# Designing an antibody against an NfeD-like domain

The surface this antibody covers combines strands and loops, with two tryptophans and an isoleucine among several positively charged side chains. It belongs to an NfeD-like C-terminal domain-containing protein from Cyanophyceae.

Target sequence: MSYSNCQGKAVVEREIRPEQKGRVRFRGSWWPARCDEEIIICSGEIVEVVGRCNITLVVQPLGKQQAQEP

Starting antibody Fv: VH: QVQLVQSGAEVKKPGSSVKVSCKASGGTFSNDIISWVRQAPGQGLEWMGGIYAGDGITNYAQKFQGRVTITADESTSTAYMELSSLRSEDTAVYYCARSEYKDDYDNDYYITGLDIWGQGTTVTVSS VL: QSALTQPASVSASPGQSITISCTGTSSDIGDEMIVSWYQQHPGKAPKLLIFDVTNRPSGVSHRFSGSKSGNTASLTISGLQAEDEADYYCSSFLGPDNYVFGTGTKVTVL

Here is the predicted structure of the unmutated complex.
């Protein structure tokens, strides 16, 4: 996995599908975004940015447990 | 050979508006992200805003929110920047510049910078 | 939106090397500053010299190199030549349609 170190939360603006990039709003700008899981992430959902490949952000669903902090 | 050609110089009165055009040629306009950057006499470069020509999404620098409108016309491969409520401090050279993004799942190529610039348009605001 | 800080001017003799600093905060976009550098001769549009901190576009001399340490990026011009006398700007890439420029540095070749 060759991601740049890029972390934080984003809001989905264009739905993310398997093998189809969507779009997120992240820190005041739009970014193309993909999720490597076989899921659909709908517009309006909050996602976790876990990396960046070129300018495409790699995101994952925000955990329901909120257990990401030590 | 991608080129950006801008409209000619303008002289405006305070309180009026100016609309500068930026025509792209030699590439695929829908892949272009067009930024507008201005430079007042003797001053540095200042990013104003940008538009992704493929779907029309815009972003504006906070300083220009409410005064600047950026649009794109795919049929003519032309981007526009309109700045309203002009003041004397808006006297500057206005540049359009672009970067290219292909909205393709497998394409991760992108230059994180403005690689093609227009020639600039001088706007003079005088009372 | 604040500009990135650069020295106002740098000068050196032909053949020497100079380094131009560009300092911002890492909080503008994640923990990683993505920087490009531009050269501007009087009366001309800027020209991209460096993108993504270190990468040179095709046709840009290997005398130009970029680096980053912390929240400071640097442009180095080696083997300084008369035609390098120009203004130089850094810029931080904050997203596909979101940039901020540095304050600019005038390079003078003595």
């Amino acid at each position: 996995m060759s991601y740049s170190n890029c972390q934080g939360k984003a809001v989905v603006e264009r739905e993310i599908r398997p093998e189809q990039k969507g779009r997120v709003r992240f820190r005041g700008s739009w970014w193309p975004a993909r999720c490597d899981e076989e899921i659909i992430i709908c517009s309006g959902e909050i996602v976790e940015v876990v990396g960046r490949c070129n300018i495409t952000l790699v995101v994952q669903p925000l955990g329901k447990q909120q257990a990401q902090e030590p | 050979q991608v080129q950006l050609v801008q409209s000619g110089a303008e002289v405006k009165k305070p309180g009026s508006s100016v609309k500068v055009s930026c025509k792209a040629s030699g590439g695929t306009f829908s892949n272009d992200i067009i930024s507008w950057v201005r430079q007042a006499p003797g001053q540095g470069l200042e990013w104003m805003g940008g538009i992704y020509a493929g779907d029309g999404i815009t972003n504006y620098a906070q300083k220009f929110q409410g005064r600047v409108t950026i649009t794109a016309d795919e049929s003519t491969s032309t981007a526009y920047m309109e700045l309203s409520s002009l003041r004397s401090e808006d006297t500057a050279v206005y540049y359009c510049a672009r970067s290219e993004y292909k909205d393709d799942y497998d394409n991760d190529y992108y230059i994180t910078g403005l690689d093609i610039w227009g020639q600039g348009t001088t706007v003079t605001v005088s009372s | 939106q604040s500009a990135l800080t650069q020295p106002a001017s740098v000068s050196a003799s032909p053949g020497q090397s100079i380094t131009i600093s560009c300092t911002g905060t890492s909080s503008d976009i994640g923990d990683e500053m993505i920087v490009s550098w531009y050269q501007q001769h009087p009366g001309k549009a800027p020209k991209l010299l460096i993108f993504d901190v270190t990468n040179r576009p095709s046709g840009v001399s290997h005398r130009f190199s970029g680096s980053k340490s912390g929240n400071t990026a640097s442009l180095t011009i080696s083997g300084l030549q008369a035609e390098d006398e120009a203004d130089y700007y850094c810029s931080s890439f904050l997203g596909p349609d979101n940039y901020v420029f540095g304050t600019g540095t005038k390079v003078t070749v003595l």

Numbering is sequential along each chain, and antibody residues are marked heavy-chain or light-chain. At the outset, the antibody rests against target Trp30, Trp31, Pro32 and Ile55, and forms salt bridges with target Arg14, Arg23 and Arg52. Every structure here is a computed model, and every outcome a prediction rather than a measurement.

## Light-chain E32S

What happens when a CDR-L1 glutamate shrinks to serine? The replacement is predicted to be harmless, and the starting design remains the baseline, the best design so far. A salt bridge to target Arg52 gives way to contact with target Cys6, so the bridge seems either dispensable or compensated.

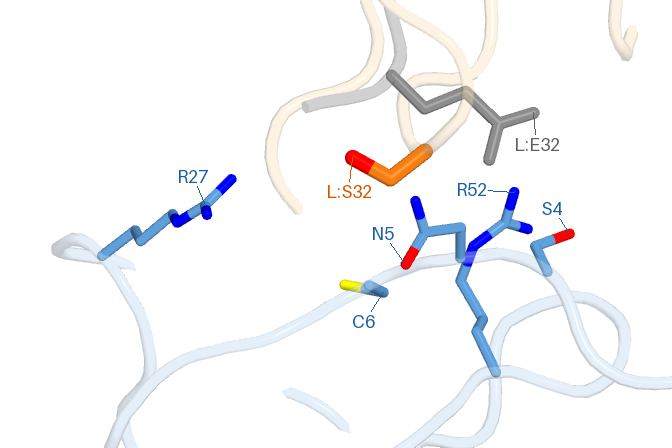
Light-chain E32S near target Cys6, Arg27 and Arg52, with the old side chain gray, the new one orange and target residues blue. Dashes in these pictures mark polar contacts in a single prediction; only those that persist from model to model count as bonds in the text.

## Heavy-chain Y110W

How does tryptophan compare with tyrosine here in CDR-H3? The mutant ranks lower and is dropped. Both rings lie against target Ile55, so the larger one may add awkward bulk without finding a new partner.

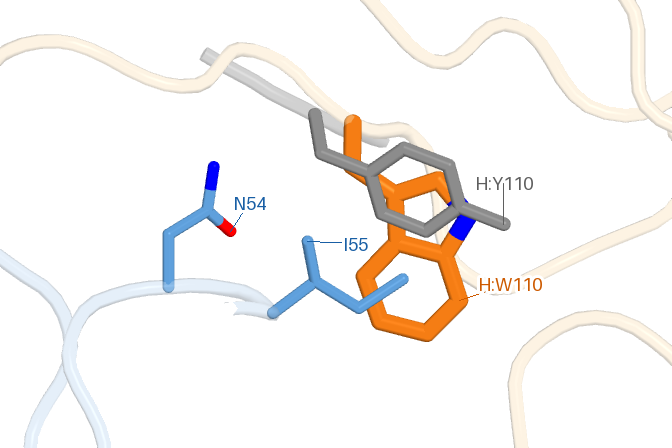
Heavy-chain Y110W beside target Asn54 and Ile55.

## Heavy-chain Y109L

And if the neighboring tyrosine becomes leucine? Predicted binding is about the same, and the baseline stays. Either side chain only grazes target Asn54, which suggests little is at stake.

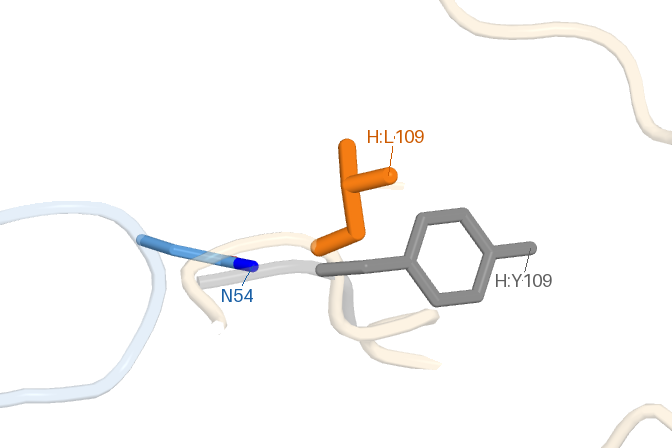
Heavy-chain Y109L beside target Asn54.

## Heavy-chain Y101F

Does removing the hydroxyl from another CDR-H3 tyrosine matter? The mutant ranks level with the baseline and is not kept. Phenylalanine preserves contact with target Pro32 and Ile55 and adds Trp30, so the hydroxyl appears unnecessary on this nonpolar patch.

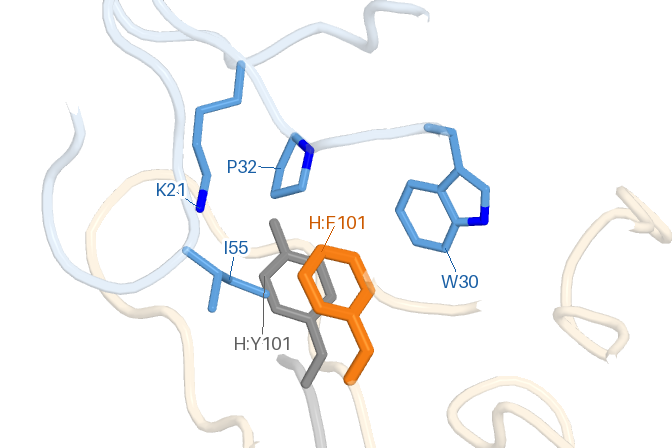
Heavy-chain Y101F among target Trp30, Pro32 and Ile55.

## Light-chain I29V

What does shortening a CDR-L1 isoleucine to valine do? It is predicted to be harmless, leaving the baseline in place. Contact with target Trp31 disappears, perhaps offset by new hydrogen bonds from light-chain Asp31 to the backbone of target Gln7 and from light-chain Glu32 to target Ser4.

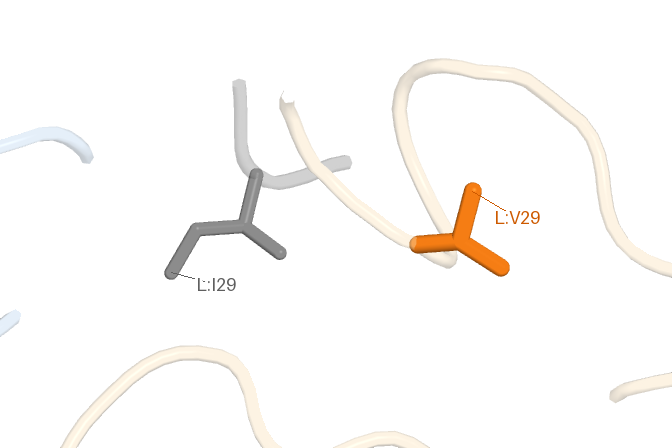
Light-chain I29V, with the old binder laid onto the new pose.

## Light-chain I29D

What about a negative charge at the same position? Again the ranking hardly moves, and isoleucine stays. Aspartate also loses target Trp31, while light-chain Asp97 loses its hydrogen bonds to target Ser29 and Trp30. The isoleucine's contact therefore seems to contribute little.

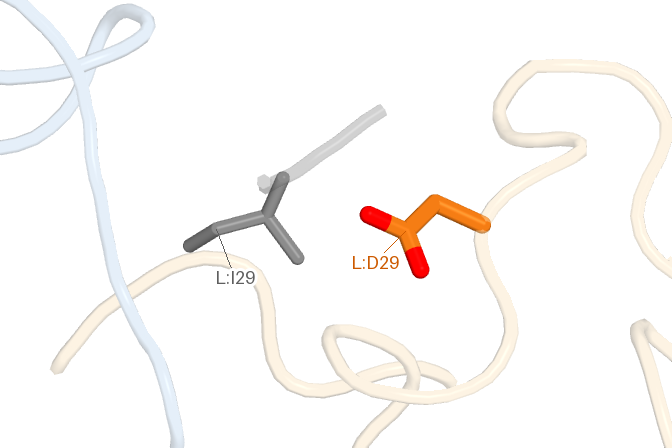
Light-chain I29D, with the old binder superimposed on the new pose.

## Heavy-chain I57T/light-chain D97T

How do threonines fare in CDR-H2 and CDR-L3 together? The pair is predicted to boost binding, and this mutant becomes the baseline.

Heavy-chain Thr57 keeps isoleucine's contact with target Trp30 and turns simple packing against target Arg23 into a hydrogen bond, a plausible match for that polar side chain. Light-chain Thr97 retains aspartate's hydrogen bond to target Trp30, but neither its packing there nor its bond to target Ser29. That serine now bonds to light-chain Asn98 and the backbone of light-chain Leu94, while heavy-chain Ile33 leaves target Trp30. Neither replacement can be credited alone.

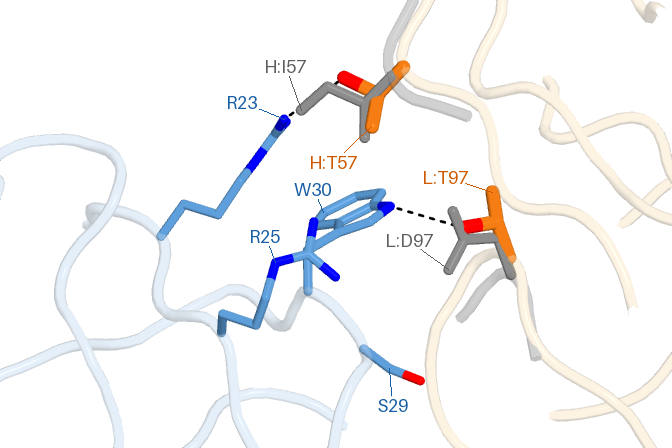
Heavy-chain I57T/light-chain D97T near target Arg23, Ser29 and Trp30.

## Heavy-chain Y110D

What if this CDR-H3 ring gives way to aspartate? The mutant is superior by the score and is carried forward. Aspartate still meets target Ile55. Elsewhere, light-chain Glu32 and Asp52 gain salt bridges to target Arg27 and Arg52 respectively, and light-chain Pro96 gains contact with target Trp31, although heavy-chain Tyr105 loses target Lys21. Given the tryptophan result, a smaller residue may let the whole antibody settle better.

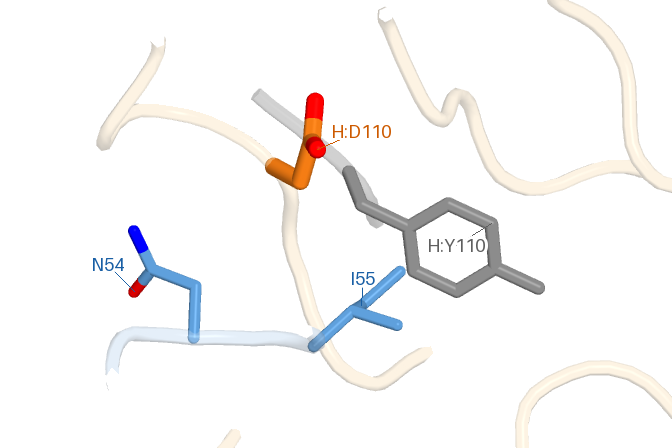
Heavy-chain Y110D beside target Asn54 and Ile55.

## Light-chain I34F

How does phenylalanine suit this CDR-L1 position? It is predicted to diminish binding sharply and is discarded. In the baseline, isoleucine nestles against target Trp31 and Arg52. The ring keeps target Arg52 but trades Trp31 for Asn54, and light-chain Pro96 loses target Ile55. The site may be too tight for an aromatic group.

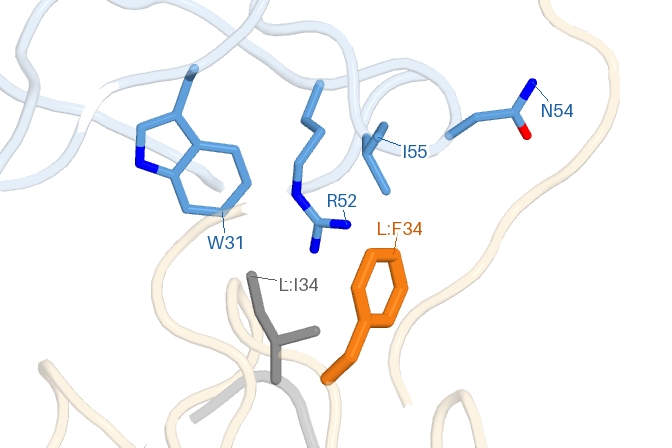
Light-chain I34F among target Trp31, Arg52, Asn54 and Ile55.

## Heavy-chain T112P

What comes of putting proline into CDR-H3? The mutant ranks higher and becomes the baseline. Threonine only brushes target Arg52, Asn54 and Ile55, whereas proline sits against Ile55. The backbone of heavy-chain Asn107 gains a hydrogen bond to target Lys21, and heavy-chain Asp108 a salt bridge to target Arg34, though light-chain Pro96 loses target Ile55. Proline restricts its backbone and may hold the loop in a favorable shape.

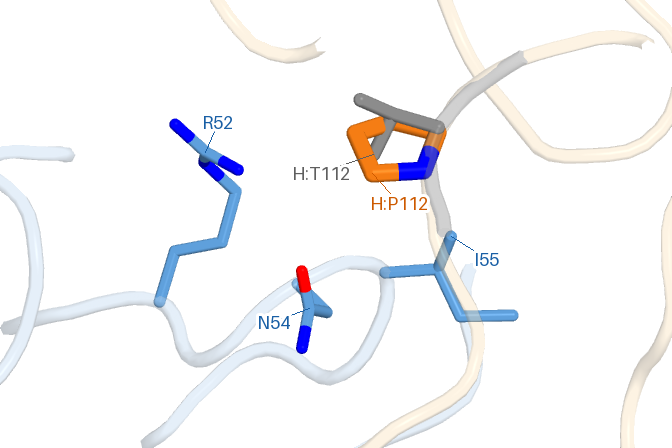
Heavy-chain T112P near target Arg52, Asn54 and Ile55.

## Heavy-chain D110S

What if the recently added aspartate becomes serine? The replacement is predicted to be neutral, and aspartate stays. Both residues touch target Ile55 and share a backbone-to-backbone hydrogen bond with it. Small size, more than charge, seems to explain this position's preferences.

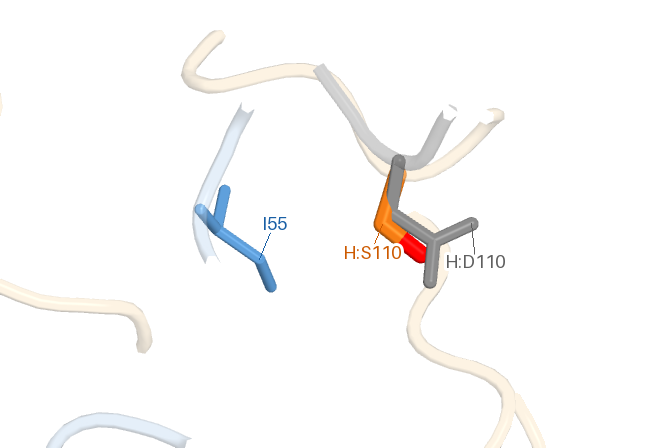
Heavy-chain D110S beside target Ile55.

## Heavy-chain Y105E

How does glutamate fare in place of this CDR-H3 tyrosine? The mutant ranks about the same, so the baseline holds. Tyrosine lies across target Glu19, Gln20 and Arg34, while glutamate scarcely reaches target Lys21. The contacts do not explain why the loss costs so little.

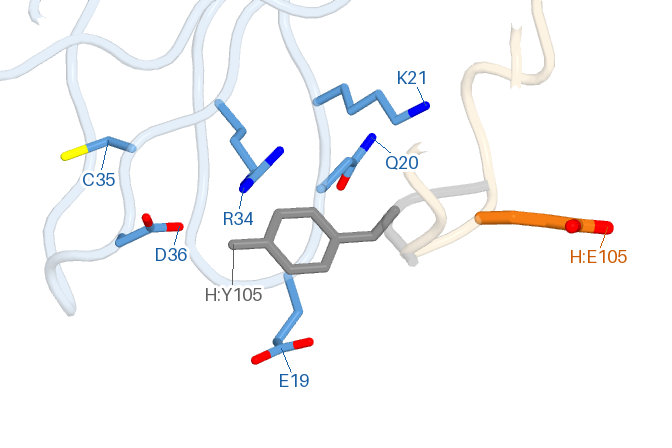
Heavy-chain Y105E near target Glu19, Gln20, Lys21 and Arg34.

## Heavy-chain Y105F/light-chain G95A

And phenylalanine there, together with alanine for a CDR-L3 glycine? This mutant is far inferior by the score and is set aside.

Phenylalanine keeps target Gln20 and adds Lys21, but loses Glu19 and Arg34. Alanine presses on target Trp31, where glycine only skims Ser29, Trp30 and Trp31. Heavy-chain Tyr101 and Asp108 gain contacts, but heavy-chain Asp55 loses its salt bridge to target Arg14, heavy-chain Thr57 its hydrogen bond to target Arg23, and heavy-chain Asp110 its packing against target Ile55. The added methyl might displace the interface, but the two replacements cannot be separated here.

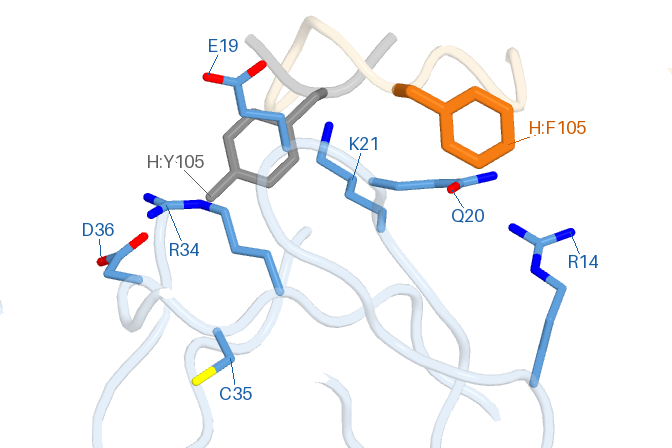
Heavy-chain Y105F near target Glu19, Gln20, Lys21 and Arg34.

## Light-chain G95L

What does replacing only that glycine, now with leucine, do? It is predicted to be very harmful, and glycine stays. Glycine lies close to target Ser29, Trp30 and Trp31, but the leucine mutant yields no reliable binding arrangement to compare. A need for glycine's small size or backbone freedom would fit both mutants at this position.

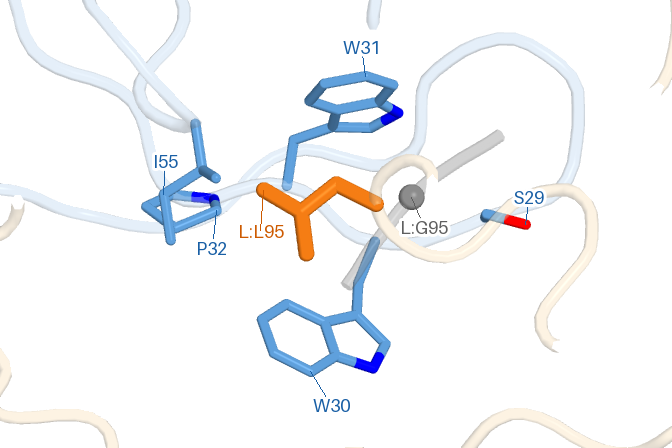
Light-chain G95L near target Ser29, Trp30 and Trp31.

## Heavy-chain D55E/Y101M

How about a longer acid in CDR-H2 plus methionine in CDR-H3? Predicted binding is essentially unchanged, and neither replacement is kept. Glutamate preserves the salt bridges to target Arg14 and Arg23, while methionine keeps target Pro32 and Ile55 and adds Trp30. Heavy-chain Thr57 and the backbone of heavy-chain Asp104 lose hydrogen bonds to target Arg23 and Lys21 respectively. Retaining the charge and the nonpolar contact may be enough.

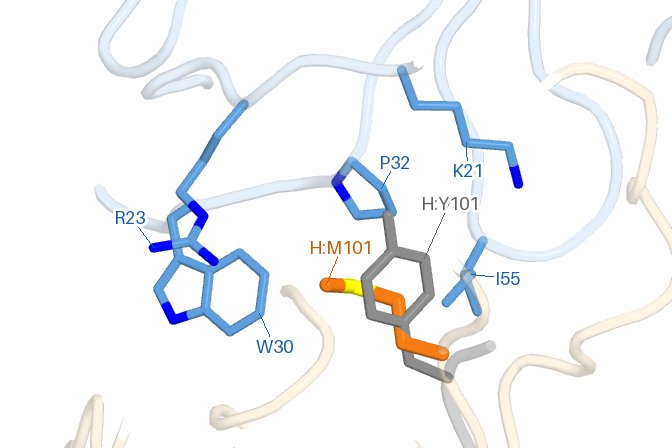
Heavy-chain Y101M among target Trp30, Pro32 and Ile55.

## What this target wants

The best design carries heavy-chain I57T/Y110D/T112P and light-chain D97T. It ranks far higher than the start, with a confidently predicted interface.

Final sequence: VH: QVQLVQSGAEVKKPGSSVKVSCKASGGTFSNDIISWVRQAPGQGLEWMGGIYAGDGTTNYAQKFQGRVTITADESTSTAYMELSSLRSEDTAVYYCARSEYKDDYDNDYDIPGLDIWGQGTTVTVSS VL: QSALTQPASVSASPGQSITISCTGTSSDIGDEMIVSWYQQHPGKAPKLLIFDVTNRPSGVSHRFSGSKSGNTASLTISGLQAEDEADYYCSSFLGPTNYVFGTGTKVTVL

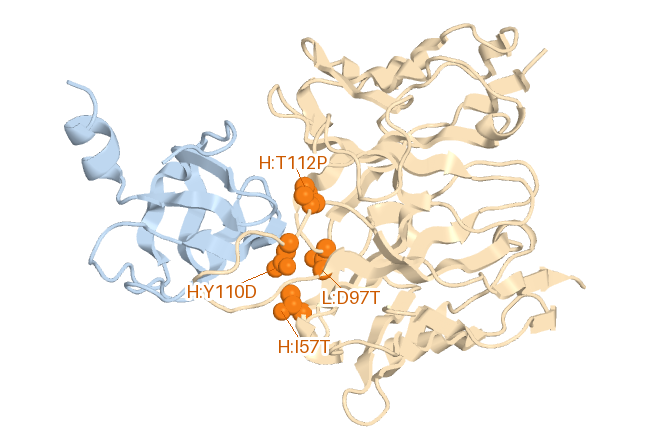
The final complex, with the target pale blue, the binder pale orange and side chains that differ from the start as orange spheres.

The predictions favor nonpolar cover over target Trp30, Trp31, Pro32 and Ile55, supplied by heavy-chain Tyr52, Tyr101 and Pro112 and light-chain Ile34, Phe93 and Pro96. Around this patch, acids meet the target's arginines: heavy-chain Asp55 and Asp108, and light-chain Glu32 and Asp52. The predictions also favor a small residue at heavy-chain 110, proline at heavy-chain 112, and hydrogen-bonding threonines, as a pair, at heavy-chain 57 and light-chain 97.

Heavy-chain 101 appears to accept other hydrophobic side chains, while heavy-chain 109 and light-chain 29 seem permissive. The models argue against large rings at heavy-chain 110, phenylalanine at light-chain 34, and replacing light-chain Gly95.